The surface this nanobody covered on its target, a putative SpoIIAA family protein from Gammaproteobacteria, was mainly an exposed strand near the N-terminus, the loop after it and the neighbouring helix.

Target sequence: MAEAKAIRMPRRFDYSSSGDFNLAVTNALGESSHIVLDGEVLDYIDSAGIGLLVMAQKRAQSQQAKVSMINLKPAILEILQLANLQKIIDIR

Starting nanobody: QLQLVESGGGLVQAGGSMRLSCAASGTISGYSMGWHRQAPGKQRELVAKILGGFEIYDDSVKGRFTISRDNTKNTVYLQMNSLKVEDTAVYYCAATKKGSITPDYWGQGTQVTVSS

This is the structural model for those sequences.
């Protein structure tokens, strides 16, 4: 597993994203020990979406893998920081 | 049975662009569609996968390659920009049944050769 796998996040990340997101994380973890969530087009996240991110990090950690995030828009970054996600996910 | 046929491969100069197409024999809306590649002497590896509203990329191609799908045409595309010699490989289209991670159907592959 030499290369990280990037997951391009959708424009809207909420509870309706849960099934597909969990499958995307499962697919990426099957290929790499480093998952990068790319927030370039992500415009909306709510508490369900934040919960999905927390659970993805826990799943990755249980398999000795890492989750990081990149390209977050300022408004999204502020929401995640208010939820203290930077304490468990490497946000660049 | 879903049949997949790749097209669009060929020879291209480094720095150039190429678009691969994968035509499916039936409806692809129930599948996660992806592209894998196999370089000489290497194992087949995932390049990109589209799964619902999510796109998964190998980090080496992120920002250069874009996967997309057109469900009305039962076709999946891989747009490849800023091609490097290291991208030289046979590219395979793959379809995975929803809820699974192992591809169920593969195309025969299309050769992409990037020259310096």
């Amino acid at each position: 597993m030499a290369e990280a796998k990037a997951i391009r996040m959708p424009r809207r990340f909420d509870y309706s994203s849960s099934g597909d997101f969990n499958l995307a994380v499962t697919n990426a973890l099957g290929e790499s020990s480093h998952i990068v969530l790319d927030g370039e087009v992500l415009d909306y996240i709510d508490s369900a979406g934040i919960g999905l991110l927390v659970m993805a990090q826990k799943r990755a950690q249980s398999q000795q893998a890492k989750v990081s995030m990149i390209n977050l828009k300022p408004a999204i970054l502020e929401i995640l920081q208010l939820a203290n996600l930077q304490k468990i996910i490497d946000i660049r | 049975q879903l049949q997949l046929v790749e097209s669009g491969g060929g020879l291209v100069q480094a720095g150039g662009s190429m678009r691969l197409s994968c035509a499916a024999s039936g409806t692809i809306s129930g599948y996660s569609m992806g592209w894998h590649r196999q370089a000489p002497g290497k194992q087949r590896e995932l390049v990109a996968k589209i799964l619902g509203g999510f796109e998964i990329y190998d980090d080496s191609v992120k920002g250069r390659f874009t996967i997309s799908r057109d469900n009305t045409k039962n076709t999946v595309y891989l747009q490849m920009n800023s091609l490097k010699v290291e991208d030289t490989a046979v590219y395979y289209c793959a379809a995975t049944k929803k809820g699974s991670i192992t591809p169920d159907y593969w195309g025969q592959g299309t050769q992409v050769t990037v020259s310096s």

All structures and binding changes here came from computation, and none was measured at the bench. Numbering is sequential along each chain, with no antibody scheme.

At the start, binder residues E55, Y57 and D59 paired backbone to backbone with target R8, A6 and A4. Binder F54 sat between strand and helix, while K49, L51, I56 and I101 lay along the helix. Each mutant was built on the current lead, the best design up to that point, and compared with it.

## Mutant 1: G52H

G52 in CDR2 only grazed target D20. In the G52H variant, predicted recognition of the target was poorer. The histidine rested against D20, but binder L51 shifted from D20 to A24 and binder E55 lost its salt bridge to target R8. The added bulk probably disturbed the loop, and the starting design remained the current lead.

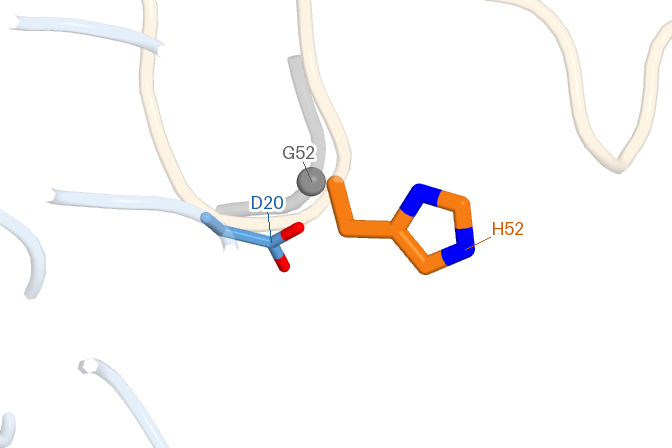
G52H beside target D20, with the old residue in gray, the new one in orange and the target in blue. Only one of the repeated predictions is pictured each time, with dashes for its possible hydrogen bonds; the text follows the consensus of the predictions, so the two can differ.

## Mutant 2: G52N+Y57H

This pair replaced the same glycine along with Y57, whose backbone bonded to target A6. So here's the deal: it was predicted to bind far worse. N52 hydrogen-bonded to target D20 and H57 kept the backbone bond, but binder L51 again left D20 and binder K62 came off A6. Either mutation could have been responsible, and neither was kept.

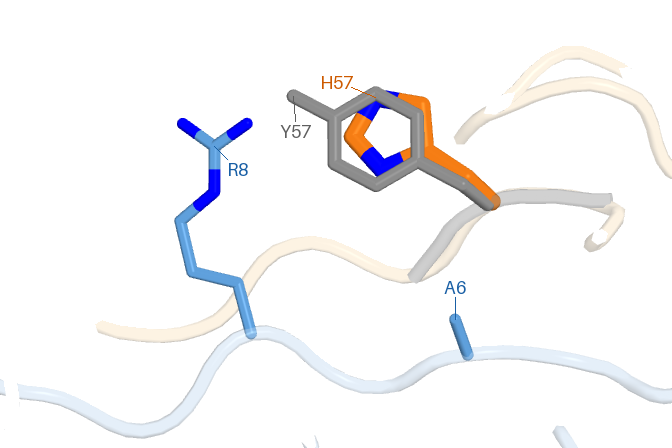
Y57H with target A6 and R8.

## Mutant 3: I56T

I56 in CDR2 leaned on A24 of the target helix. The computed binding call for I56T was much weakened relative to the current lead. Threonine touched target I7 instead, and binder K49 and I101 both lost their hold on target N27. Binder D58 also stopped packing against K5, although binder K98 gained a salt bridge to D20. A smaller, more polar side chain likely supported the helix contacts less well.

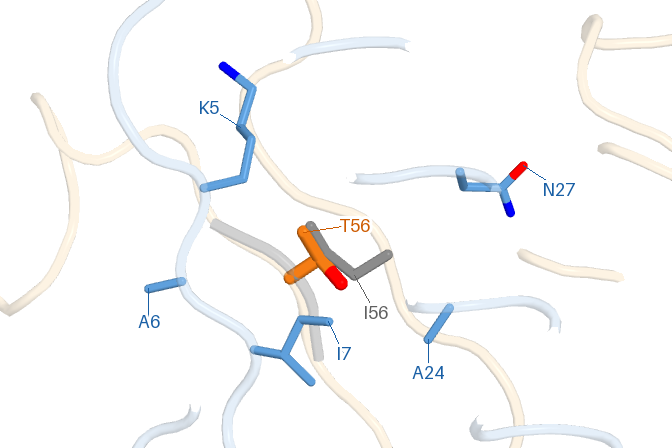
I56T with target K5, A6, I7, A24 and N27.

## Mutant 4: L51I

L51 in CDR2 lay against target D20 and L23. With L51I, modelled recognition was better. Isoleucine kept both contacts and also reached A24 and N27. It is as large and as hydrophobic as leucine but branches nearer the backbone, so the gain probably came from shape. This became the current lead.

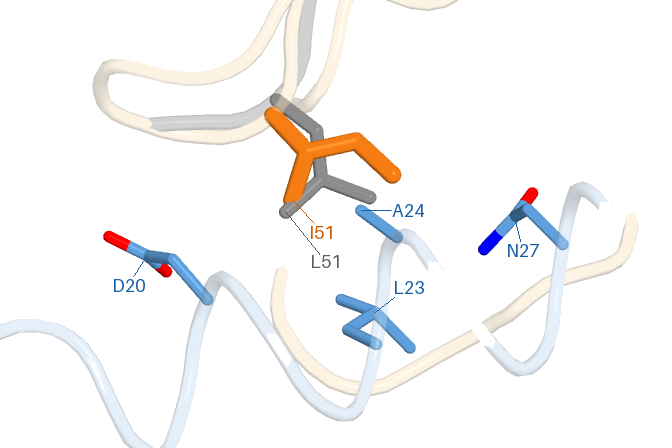
L51I with target D20, L23, A24 and N27.

## Mutant 5: S100D

S100 in CDR3 just brushed target L23. The deal with S100D was that it was expected to bind about as well as the current lead. Aspartate stayed at the fringe of L23, presumably with its charge in solvent, while binder I101 lost contact with target N27. The mutation was not kept.

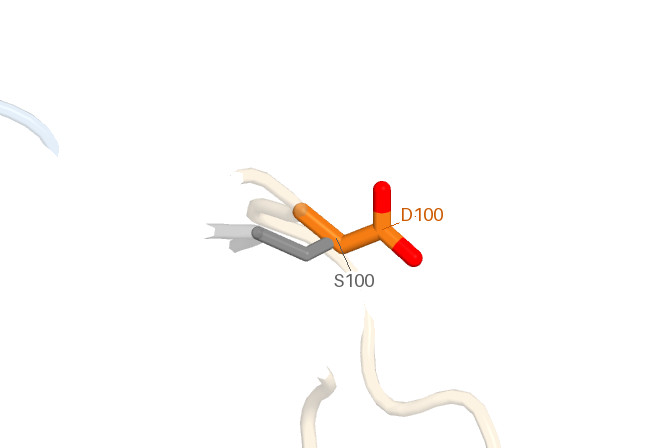
S100D, with no target residue near enough to draw.

## Mutant 6: S100Q

S100Q put a longer, neutral side chain on the same spot beside target L23. The predicted binding call was unchanged. Glutamine only skimmed L23 and N27, suggesting that this position was too peripheral for either polar replacement to matter. Serine stayed.

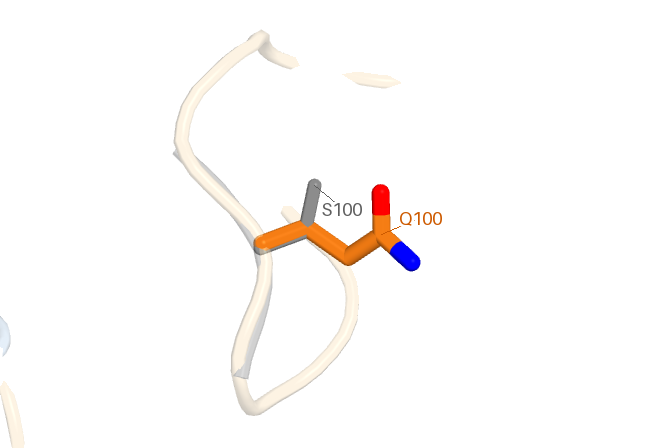
S100Q, with no target residue in drawing range.

## Mutant 7: E55F

E55 in CDR2 met target R8 through a backbone hydrogen bond, packing and a salt bridge. In the E55F variant, predicted recognition was better. The salt bridge went, but the backbone bond and packing remained, and framework L46 gained a backbone hydrogen bond to target E31. An aromatic ring can lie favorably against arginine, whereas exposed salt bridges often contribute little, which may explain the trade. The current lead was now L51I+E55F.

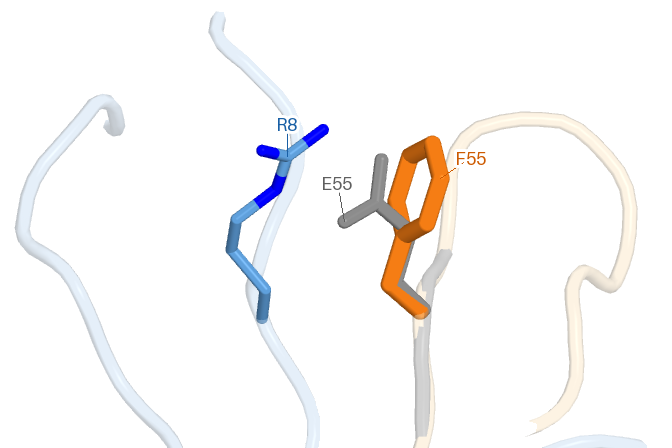
E55F with target R8.

## Mutant 8: S32D+I101V

S32 in CDR1 had no consistent contact with the target, and I101 in CDR3 rested on target T26 and N27. Here's how the pair came out: it was predicted to bind better. V101 held the same contacts, and D32 only grazed target L23, so the contacts did not explain the gain. Both mutations joined the current lead.

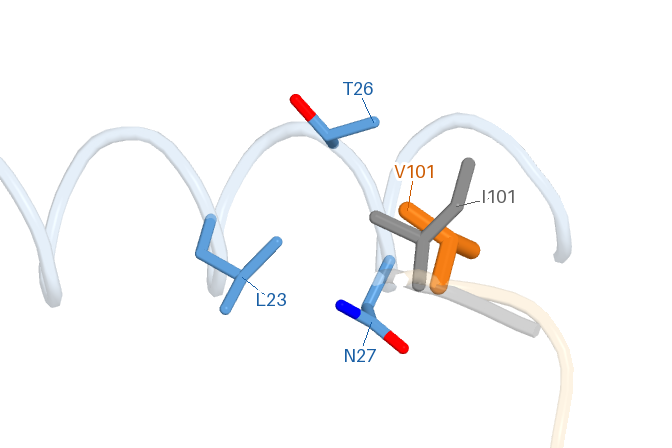
I101V with target L23, T26 and N27.

## Mutant 9: Y57L

Binder Y57 engaged target A6 through its backbone. For Y57L, the computed binding call was unchanged. Leucine made the same hydrogen bond, so the tyrosine ring and hydroxyl appeared dispensable for strand pairing. With nothing gained, tyrosine stayed.

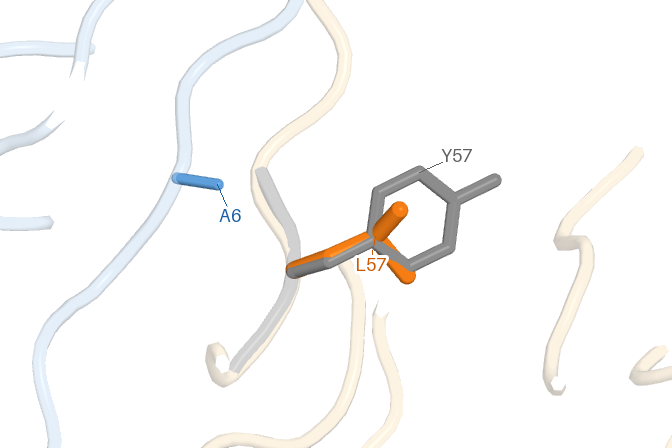
Y57L with target A6.

## Mutant 10: G53F+V101A

G53 in CDR2 lightly touched target R8, P10 and D20, while V101 sat against T26 and N27. With both replaced, modelled recognition was intact. F53 merely brushed R8 and P10, and A101 made only glancing contact with L23, T26 and N27. Either both positions were tolerant or their effects cancelled. Neither mutation was carried forward.

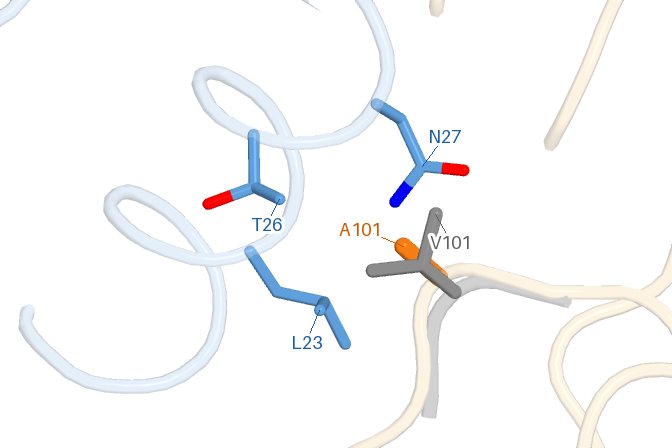
V101A with target L23, T26 and N27.

## Mutant 11: I51R

Binder I51 covered D20, L23, A24 and N27 on the target helix. The story with I51R was that it was predicted to bind far worse. No reliable placement on the target emerged, so there were no new contacts to read. Although acidic D20 was nearby, a long, charged side chain probably fitted poorly against nonpolar L23 and A24.

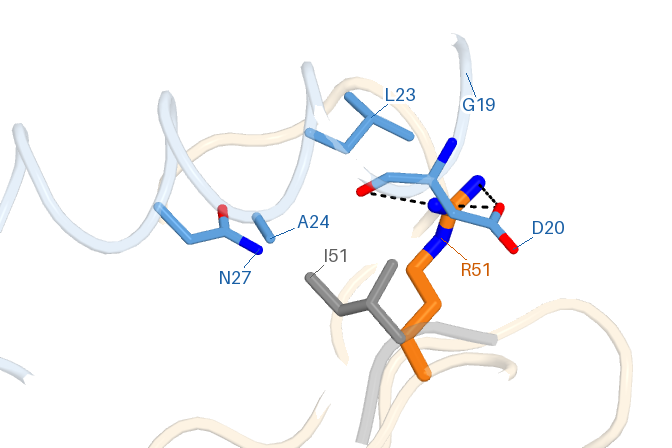
I51R with target G19, D20, L23, A24 and N27.

## Mutant 12: I51L+V101I

This pair restored the starting residues at I51, on that same helix patch, and V101, on target T26 and N27. The predicted binding call was weakened. L51 reached only L23 and A24, I101 kept only T26, and binder F54 lost target A24. That fitted the earlier preference for isoleucine at 51, though this mutant alone could not apportion the loss.

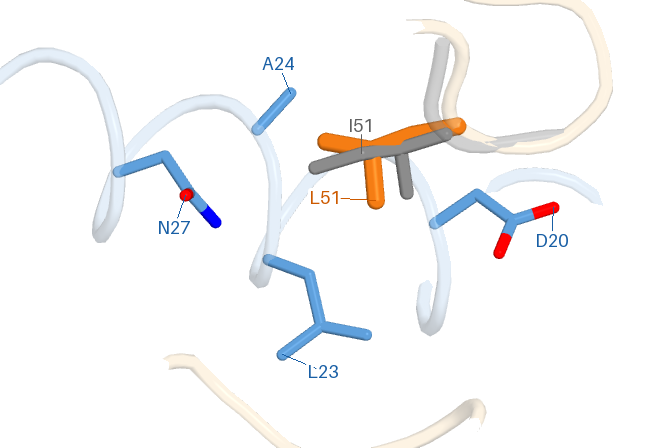
I51L with target D20, L23, A24 and N27.

## Mutant 13: Y57W

Y57W enlarged the residue whose backbone paired with target A6. Computed recognition was poorer. The backbone bond survived, but binder I51 lost contact with target N27. Since leucine had been tolerated here, the bulkier indole may have nudged CDR2 out of its fit on the helix.

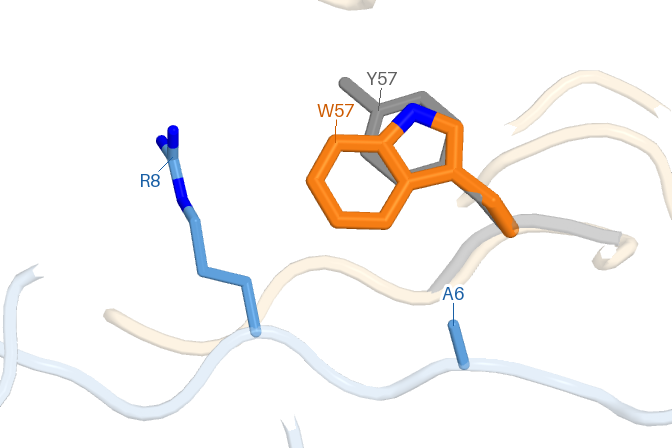
Y57W with target A6 and R8.

## Mutant 14: F54L+D58H

In CDR2, F54 nestled among target I7, M9, P10, F13, S17, D20, F21 and A24. D58 formed a salt bridge with target K5 and also lay against the like-charged E3. So here's the deal with this pair: it was expected to bind far worse. The complex could not be modelled with confidence. Leucine may have underfilled the largely hydrophobic pocket and histidine may have given up the salt bridge, but their shares could not be separated.

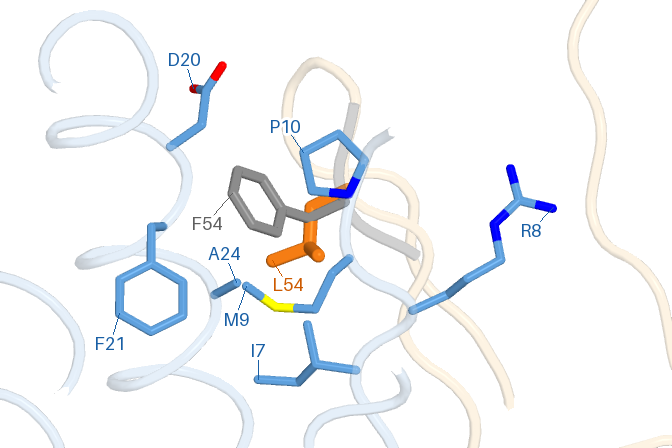
F54L laid onto the current lead's pose, with target I7, R8, M9, P10, D20, F21 and A24.

## Mutant 15: G53F

Here binder G53, at the margin of target R8, P10 and D20, was replaced alone. The modelled binding call was unchanged. The ring only skimmed R8 and P10, apparently finding no pocket to fill. This also suggested that V101A had cost little in mutant 10. Glycine stayed.

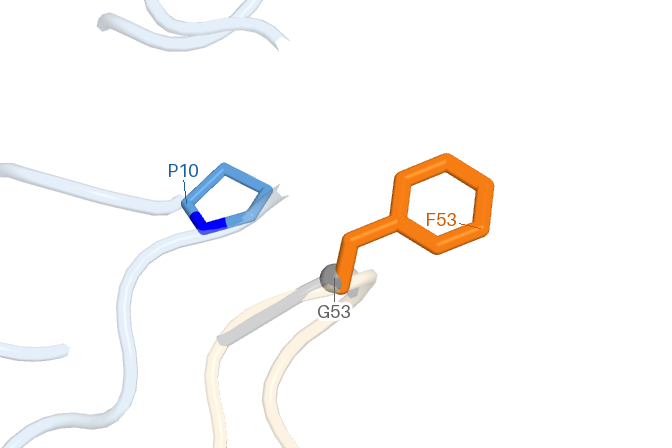
G53F with target P10.

## Mutant 16: V101I

Binder V101, resting on target T26 and N27, went back to isoleucine with no other change. Predicted recognition was intact. I101 touched T26 but not N27, a difference that seemed unimportant. That pointed to I51L as the source of the loss in mutant 12, and to S32D as the likelier source of the gain in mutant 8. Valine was retained.

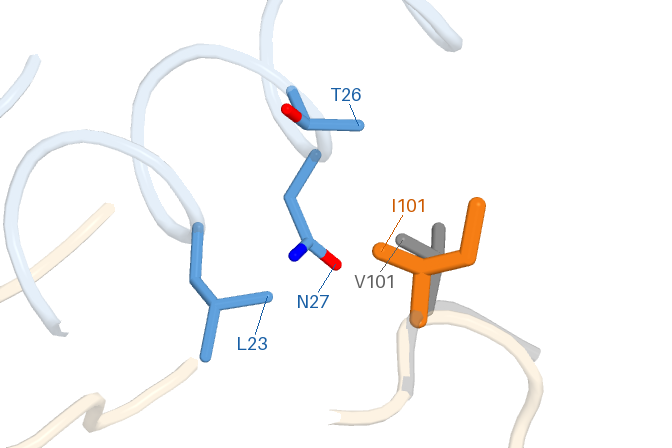
V101I with target L23, T26 and N27.

## Mutant 17: G52Q+F54M

This pair changed binder G52, beside target D20, and F54, in the pocket between strand and helix. The upshot was that it was predicted to bind far worse, with no dependable bound structure to inspect. Glutamine may have crowded the loop, as histidine seemed to, and flexible methionine may have filled the pocket less well than a flat ring. Neither was tried alone.

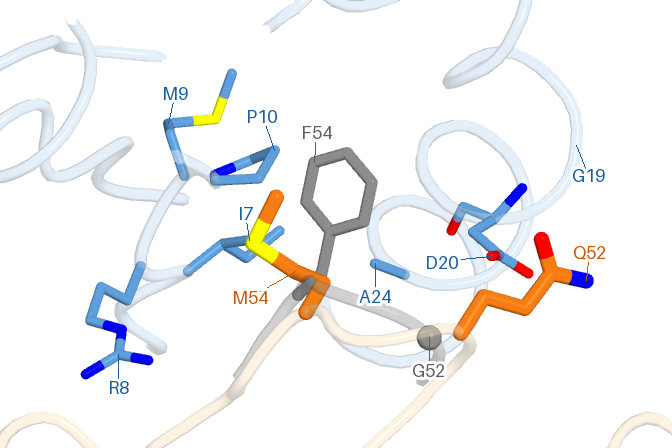
G52Q+F54M laid onto the current lead's pose, with target I7, R8, M9, P10, G19, D20 and A24.

## The overall best design

The top-ranked design was S32D+L51I+E55F+I101V, predicted to bind far better than the start and with a confidently modelled interface.

Its sequence: QLQLVESGGGLVQAGGSMRLSCAASGTISGYDMGWHRQAPGKQRELVAKIIGGFFIYDDSVKGRFTISRDNTKNTVYLQMNSLKVEDTAVYYCAATKKGSVTPDYWGQGTQVTVSS

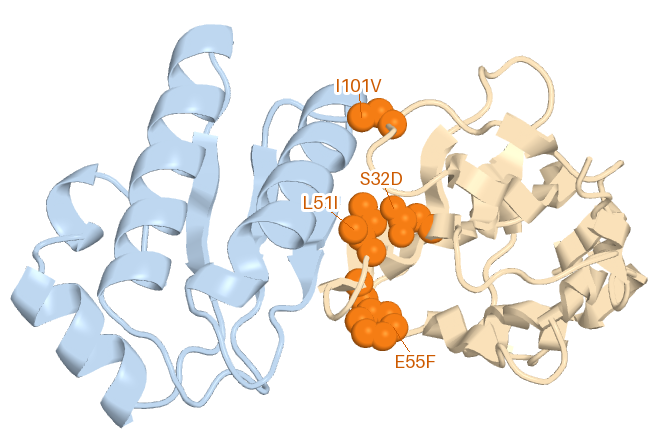
The whole complex, with the target pale blue, the binder pale orange and the side chains of S32D+L51I+E55F+I101V as orange spheres.

## What this target wanted

The predictions favored a binder whose CDR2 and adjoining framework paired with the target's exposed strand, through the backbone at 55, 57 and 59, while setting hydrophobic side chains against the helix. Isoleucine was preferred at 51 and 56, and phenylalanine beat glutamate at 55, opposite target R8. Phenylalanine at 54 filled the pocket and looked central, although it was only ever replaced alongside another mutation. Around this core, binder K49 hydrogen-bonded to target N27, and binder D58 and K62 formed salt bridges with target K5 and D38.

Binder positions 53, 100 and 101 tolerated what was tried, and aspartate at 32 probably helped, for reasons the contacts left unclear. The predictions argued against arginine at 51, threonine at 56 and tryptophan at 57. They also favored leaving G52 and F54 alone, since every mutant that changed either one ranked lower.